The target is a PTS EIIA type-4 domain-containing protein from Bacillota.

Target sequence: MVGILVTTHGMMAAGVIDSGAMIVGKQIHVEHISLTDTGIENYIQRLTKLLHNMRTDYKELLILCDLKSGTPYNECFRYILQHGCDNEIKLIAGLNLPMYLETVLASRDMSLEDLSLVAEKSGKLNIELLVL

Starting nanobody binder, numbered sequentially along the chain: QVQLVESGGGLVQAGGSLRLSCAASGYTGSILLSGWYRQAPGKERELVAGILIMSGTTYYADSVKGRFTISRDNAKNTVYLQMNSLKPEDTAVYYCAARVWSPDDEEYWGQGTQVTVSS

Folding the sequences together gives this model.
Amino acid sequence: MVGILVTTHGMMAAGVIDSGAMIVGKQIHVEHISLTDTGIENYIQRLTKLLHNMRTDYKELLILCDLKSGTPYNECFRYILQHGCDNEIKLIAGLNLPMYLETVLASRDMSLEDLSLVAEKSGKLNIELLVL
Amino acid sequence: QVQLVESGGGLVQAGGSLRLSCAASGYTGSILLSGWYRQAPGKERELVAGILIMSGTTYYADSVKGRFTISRDNAKNTVYLQMNSLKPEDTAVYYCAARVWSPDDEEYWGQGTQVTVSS
């Protein structure tokens, strides 16, 4: 089972997980952490501790971030580089509810490599303009 | 409630083909993920193939990649497993499963269909 970390600016991470729980129930393999007004140093310390703890429970992790090149994205990327764990941890930006939903549904039966492709595909394919 | 009914199992010679069907009834608009699992005698149930309903993304166990194809007919609420180049190792009871929209993380299973591949 691939562990899932959702990390965003502000309460977006908690909101996506809350919306997801209405649709697929609460997911025990999902954690979240937000960059808040307590600052970047506080975020990095909490992020590092959370990632270390999750790596004791899950051999593989997928990280879903809000913005490419935002602080959550950059600090997760830095962690992966510093610990040489790019084969055990993947990182994707552009989080939306479809990405989250299909990621958690497939995470029970899918490898990290395949799951990261699912997350990207699900997020992109479910952005659609209604054409009448 | 969702009900799942498998069909299409049977006896086939190695190298042959079968097509399994899983017909869903009840509140099928709630289905988010459909899949096929199998259980051989003395083994644990294992994933064969899955299809994510929102994206249409399919995925497969390594042992069946290139030989099996999962597909869905949305109009009939039916999921298919096309099994080609069958091997004796594919002999198992095949189960259809569905994960549904539920705050209780609900999963439904069919009763299973036997597939026997003779050498």

All structures and binding outcomes here are computed, not measured.

Problem: What happens when the binder takes two CDR2 substitutions, I53L/T57I?

Solution: Predicted affinity is higher, and this candidate becomes the running best. Binder Thr57 only grazes target Val118 and Lys121, whereas Ile57 packs against both. Position 53 hardly reaches target Glu102 with either side chain, and binder Leu52 loses its packing on target Ala106 and Val118. A larger hydrophobic group against the target helix plausibly helps, though neither substitution is tested alone.

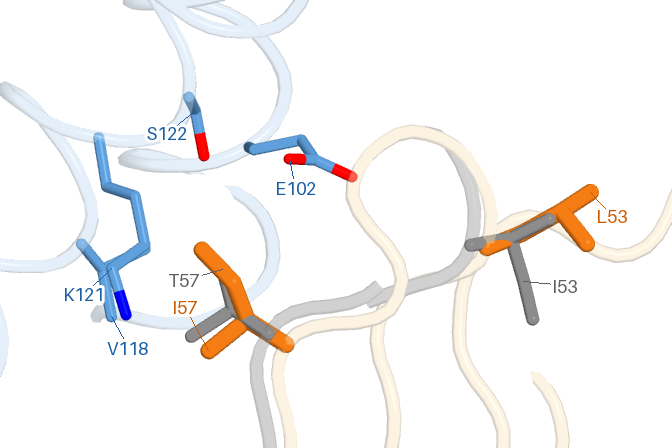
I53L/T57I near target Glu102, Val118, Lys121 and Ser122, with old side chains in gray, new ones in orange and target residues in blue. Dashes in these pictures mark polar contacts in a single prediction; the text counts only contacts that most of the models share.

Problem: How does M54L, also in CDR2, compare with the running best?

Solution: Predicted affinity is about the same, so Met54 stays. Both residues pack on target Leu101 and Glu102 and hydrogen-bond to Glu102 through their backbone. Leucine adds contacts with target Pro98 and Asn126, while a salt bridge from binder Lys65 to target Asp114 disappears. Either hydrophobic side chain seems to serve.

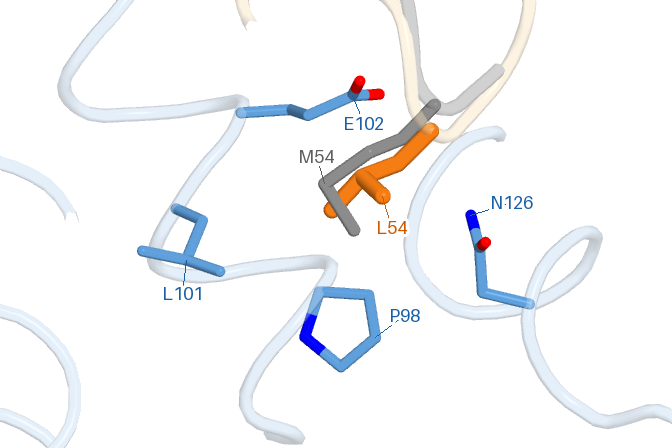
M54L beside target Pro98, Leu101, Glu102 and Asn126.

Problem: What comes of S55H/R99D, which alters CDR2 and CDR3 together?

Solution: The modelled interaction gets much weaker. In the running best, binder Ser55 hydrogen-bonds to target Glu102 through both side chain and backbone. Binder Arg99 packs on target Leu105 and bonds to its backbone, despite lying near the positive target Arg108. The candidate has no reliable pose. Histidine may be too bulky, or aspartate too short, but their effects cannot be separated.

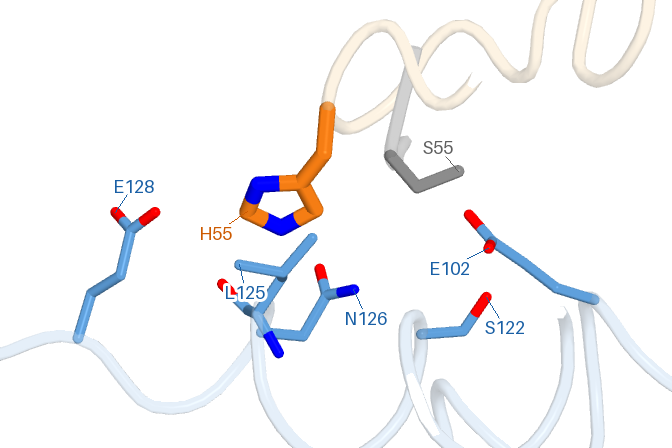
S55H with target Glu102, Ser122, Leu125, Asn126 and Glu128.

Problem: How does the binder fare with L32A/S55N, in CDR1 and CDR2?

Solution: Predicted affinity is far lower. Binder Leu32 packs on target Leu105, which Ala32 scarcely reaches. Asn55 keeps a side-chain hydrogen bond to target Glu102, but the backbone bonds from binder positions 54 and 55 both vanish. Binder Asp62 also comes near the like-charged target Asp114. Lost packing and lost hydrogen bonds could each contribute.

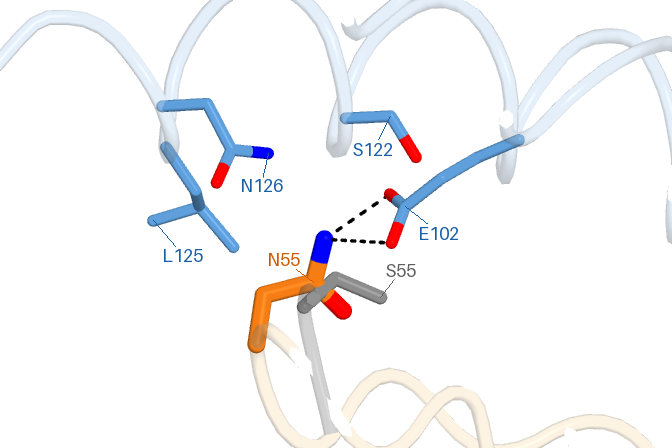
S55N with target Glu102, Ser122, Leu125 and Asn126.

Problem: What does Y59A do in CDR2?

Solution: It makes the modelled interaction much weaker. Binder Tyr59 hydrogen-bonds to Asp109 and packs against Asp109 and Met110, both in a target loop. With alanine, the binder cannot be placed with confidence. A methyl group offers neither the ring's broad surface nor its hydroxyl, suggesting that tyrosine anchors this side of the interface.

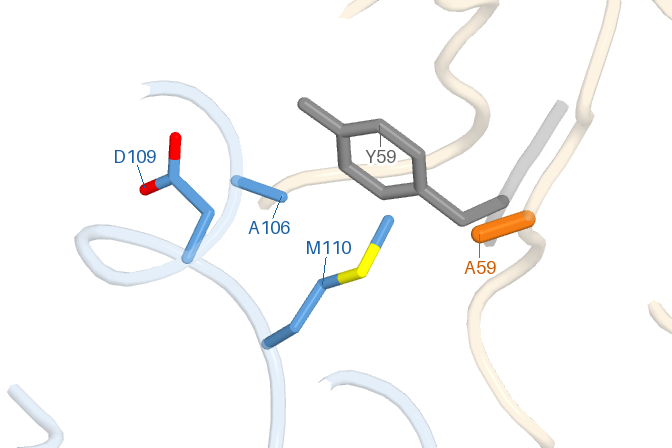
Y59A facing target Ala106, Asp109 and Met110.

Problem: Does adding a methyl group in CDR2, with S55T, change anything?

Solution: Yes, predicted affinity is lower. Thr55 retains the side-chain hydrogen bond to target Glu102 and adds packing on Glu102 and Leu125. Yet the backbone bonds from binder positions 54 and 55 to Glu102 are lost, just as in the asparagine candidate. Serine's small size probably lets this loop sit where its backbone can meet the carboxylate.

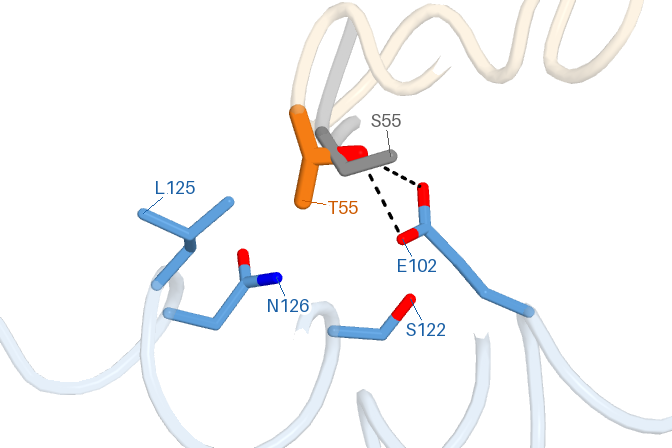
S55T among target Glu102, Ser122, Leu125 and Asn126.

Problem: What follows from reversing a CDR3 charge with E107R?

Solution: The modelled interaction gets weaker. Binder Glu107 makes only glancing contact with target Arg108, but its charge is complementary. Arg107 brings a positive charge close to that same residue. Repulsion is the likely cost, showing how a position with little direct contact can still matter.

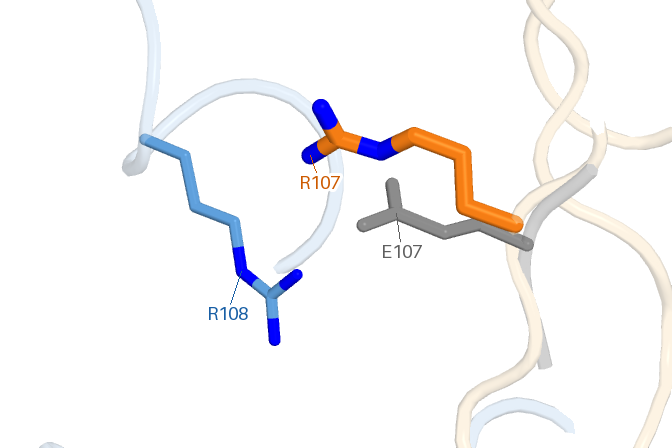
E107R next to target Arg108.

Problem: How does S102L, in CDR3, affect the binder?

Solution: The candidate has lower predicted affinity. Binder Ser102 forms backbone-to-backbone hydrogen bonds with target Ile23 and Gly25, where a helix gives way to a loop. Leu102 keeps only the bond to Ile23 and gains no packing. The larger side chain may disturb the alignment of the two backbones.

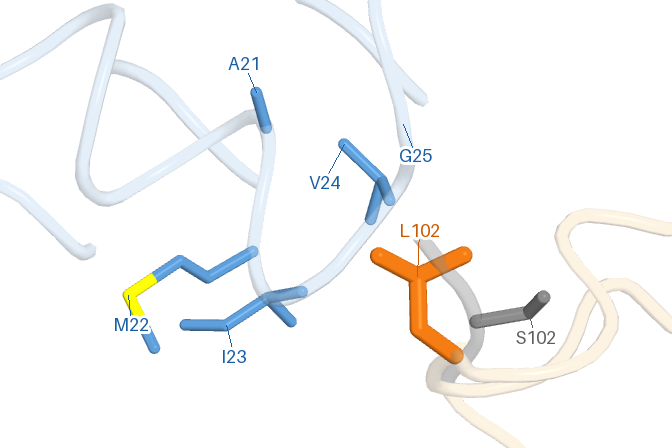
S102L alongside the target stretch from Ala21 to Gly25.

Problem: What is the effect of G29V in CDR1?

Solution: Predicted affinity is higher, and Val29 joins the running best. Neither glycine nor valine makes a steady contact with the target, and the salt bridge from binder Lys65 to target Asp114 is lost, so the contacts do not explain the gain. Valine might restrict a flexible loop, but that is conjecture.

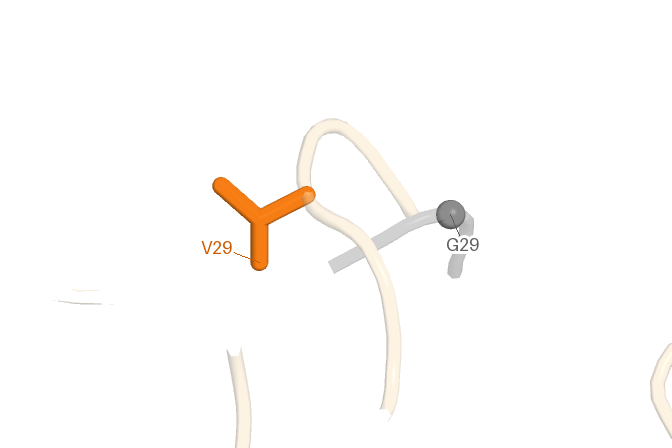
G29V, with the old binder laid onto the new pose and no target residue close enough to draw.

Problem: Where does Y59R, in CDR2, leave the binder?

Solution: Its predicted affinity is far lower. Binder Tyr59 provides a hydrogen bond to target Asp109 and packing on Asp109 and Met110, while the arginine candidate yields no dependable pose. Arginine could in principle pair with aspartate, yet it does poorly, as alanine does. The position appears to need tyrosine's shape and hydroxyl more than a complementary charge.

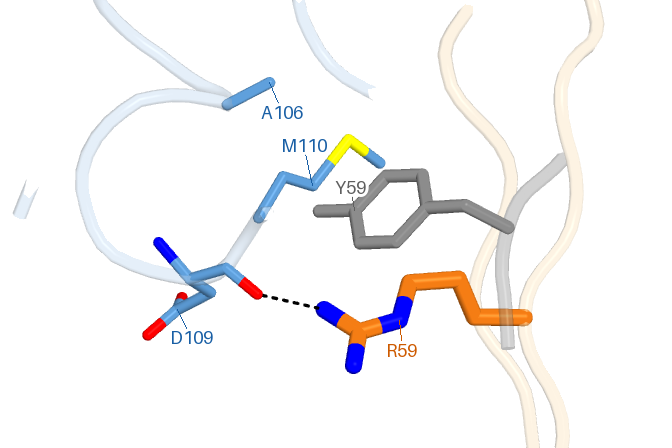
Y59R facing target Ala106, Asp109 and Met110.

Problem: What happens when W101E swaps an aromatic CDR3 residue for an acidic one?

Solution: The modelled interaction is essentially unchanged, and Trp101 is retained. Binder Trp101 packs on target Ile23, and Glu101 does too. The contact seems to need only a little nonpolar surface, which glutamate's methylene groups can supply.

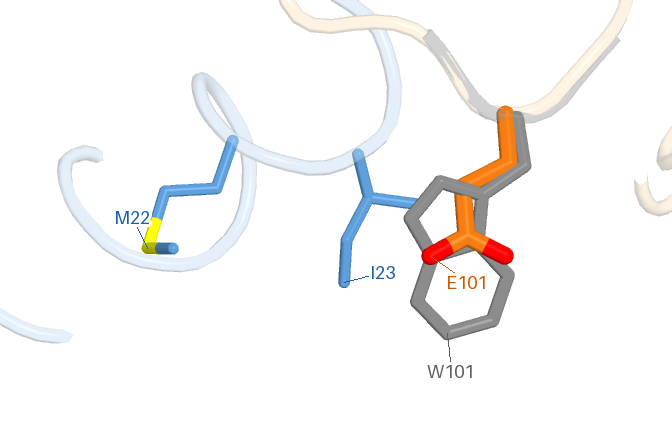
W101E beside target Met22 and Ile23.

Problem: How does the CDR3 substitution D105L turn out?

Solution: The modelled interaction becomes much weaker. Binder Asp105 lightly brushes target Val24, Gly25, Lys26 and Gln27. The leucine packs on Val24, but elsewhere binder Tyr59 loses both its hydrogen bond and its packing with target Asp109. One reading is that the new hydrophobic contact shifts the binder at the expense of a more valuable one.

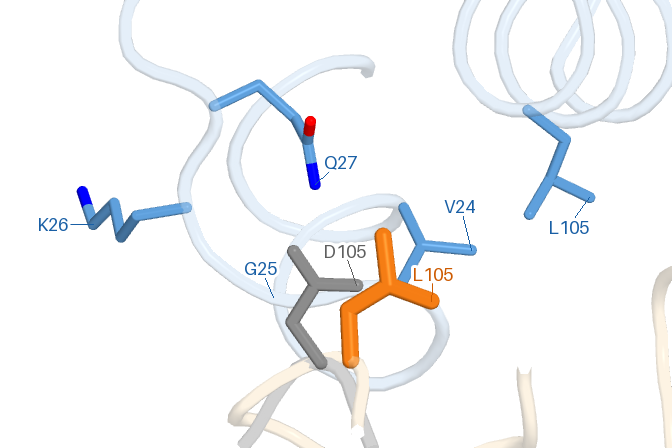
D105L with target Val24, Gly25, Lys26, Gln27 and Leu105.

Problem: What does a positive charge in CDR1, from L33K, do?

Solution: The modelled interaction gets stronger, and Lys33 is carried forward. Binder Leu33 simply packs on target Leu105. Lysine preserves that packing, hydrogen-bonds to the Leu105 backbone and forms a salt bridge with target Asp109. Binder Arg99 gives up its own bond to that backbone, and binder Leu52 no longer packs on Leu105. Lysine probably suits the site because its hydrocarbon stem covers the leucine while its charged tip reaches the aspartate.

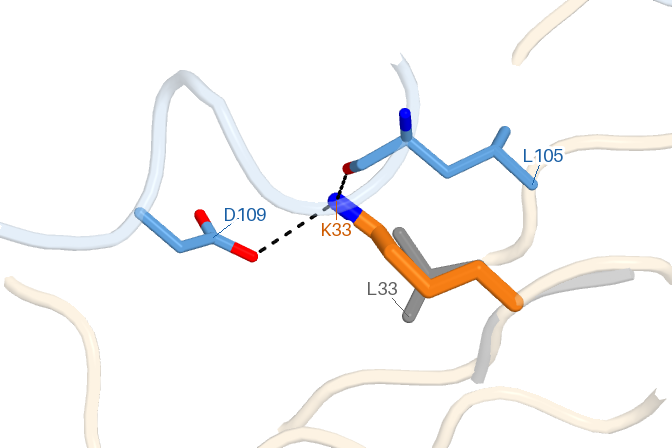
L33K with target Leu105 and Asp109.

Problem: What if that charge is reversed with K33E?

Solution: Predicted affinity is much lower. Binder Glu33 still packs on target Leu105, but lysine's hydrogen bond is gone, and the salt bridge gives way to like charges at target Asp109. Binder Tyr59 also loses its hold on Asp109. Since leucine, lysine and glutamate all pack here, the end of the side chain likely makes the difference.

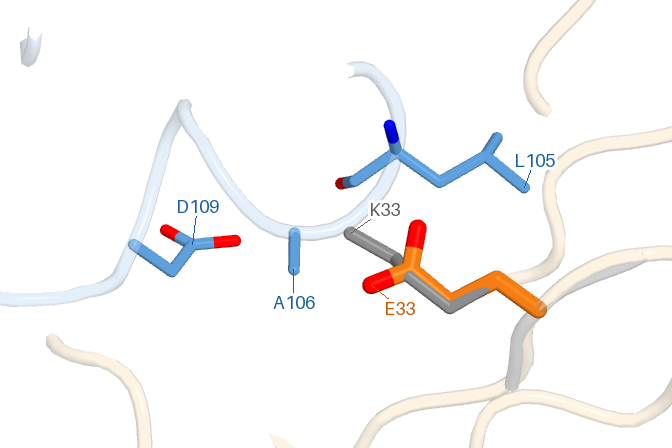
K33E near target Leu105, Ala106 and Asp109.

Problem: How does L52A/S102T, in CDR2 and CDR3, compare?

Solution: The result is a far weaker modelled interaction. In the running best, binder Leu52 packs on target Glu102 and Ala106, and binder Ser102 pairs its backbone with target Ile23 and Gly25. No trustworthy pose emerges for the candidate. Alanine could leave a gap and branched threonine could strain the backbone pairing, but neither can be singled out.

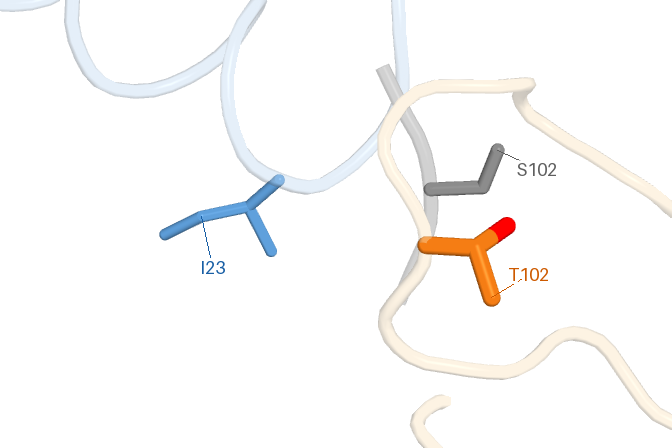
S102T beside target Ile23.

Problem: Does it matter where the side chain branches, as with I57L in CDR2?

Solution: Predicted affinity hardly moves, and the running best keeps Ile57. Isoleucine and leucine both pack on target Lys121, Ser122 and Leu125. This helix face apparently accepts either shape at the same hydrophobic bulk.

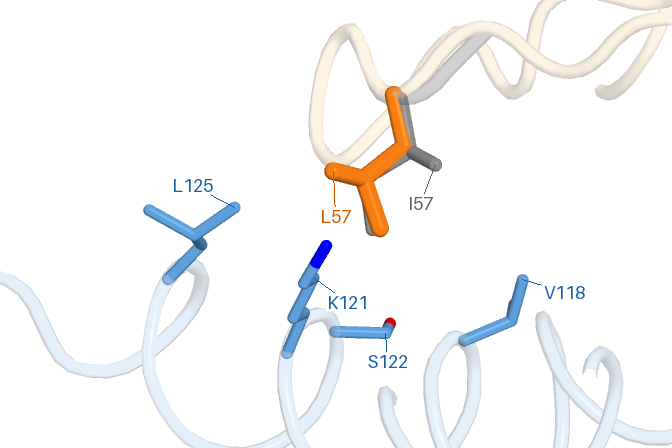
I57L against target Val118, Lys121, Ser122 and Leu125.

Problem: What results from shortening side chains in CDR2 and CDR3 with I57V/R99G?

Solution: Predicted affinity is far lower. Before the substitutions, binder Ile57 rests on target Lys121, Ser122 and Leu125, and binder Arg99 on target Leu105. Afterwards the pose is too uncertain to read. Both remove packing surface, and glycine may loosen CDR3. Arg99 is never changed alone, so its own contribution remains unresolved.

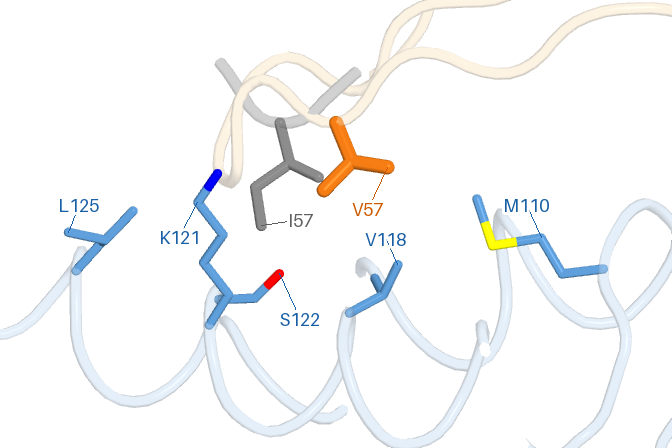
I57V with target Met110, Val118, Lys121, Ser122 and Leu125.

The best design overall carries G29V/L33K/I53L/T57I. Its predicted affinity is much higher than that of the starting nanobody, and its interface is modelled with confidence.

Final sequence: QVQLVESGGGLVQAGGSLRLSCAASGYTVSILKSGWYRQAPGKERELVAGILLMSGITYYADSVKGRFTISRDNAKNTVYLQMNSLKPEDTAVYYCAARVWSPDDEEYWGQGTQVTVSS

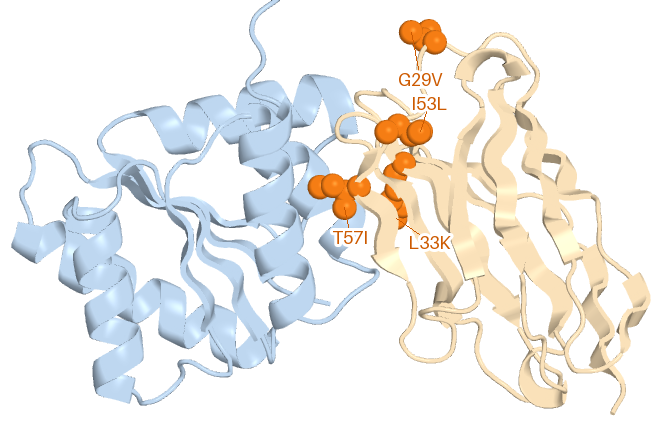
The whole final complex, with the target pale blue, the binder pale orange and side chains that differ from the start as orange spheres.

The predictions favor a binder that surrounds target Leu105 and Asp109. Binder Lys33 engages both, Leu32 and Arg99 pack on the leucine, and Tyr59 and framework Tyr37 hydrogen-bond to the aspartate. At target Glu102, they favor a small serine at binder position 55, with methionine or leucine at 54 and Leu52 packing nearby. Isoleucine or leucine at binder position 57 suits the helix bearing Lys121, Ser122 and Leu125. In CDR3, the models prefer Ser102 for backbone pairing with target Ile23 and Gly25, and Asp105 near target Gln27, while position 101 tolerates tryptophan or glutamate. Binder Val29 is favored without a steady contact.

They disfavor an acid at binder position 33 near target Asp109, arginine at 107 near target Arg108, alanine or arginine at 59, side chains larger than serine at 55 or 102, and leucine at 105. In these models, extra packing does not pay when it costs the hydrogen bonds to target Glu102 or Asp109.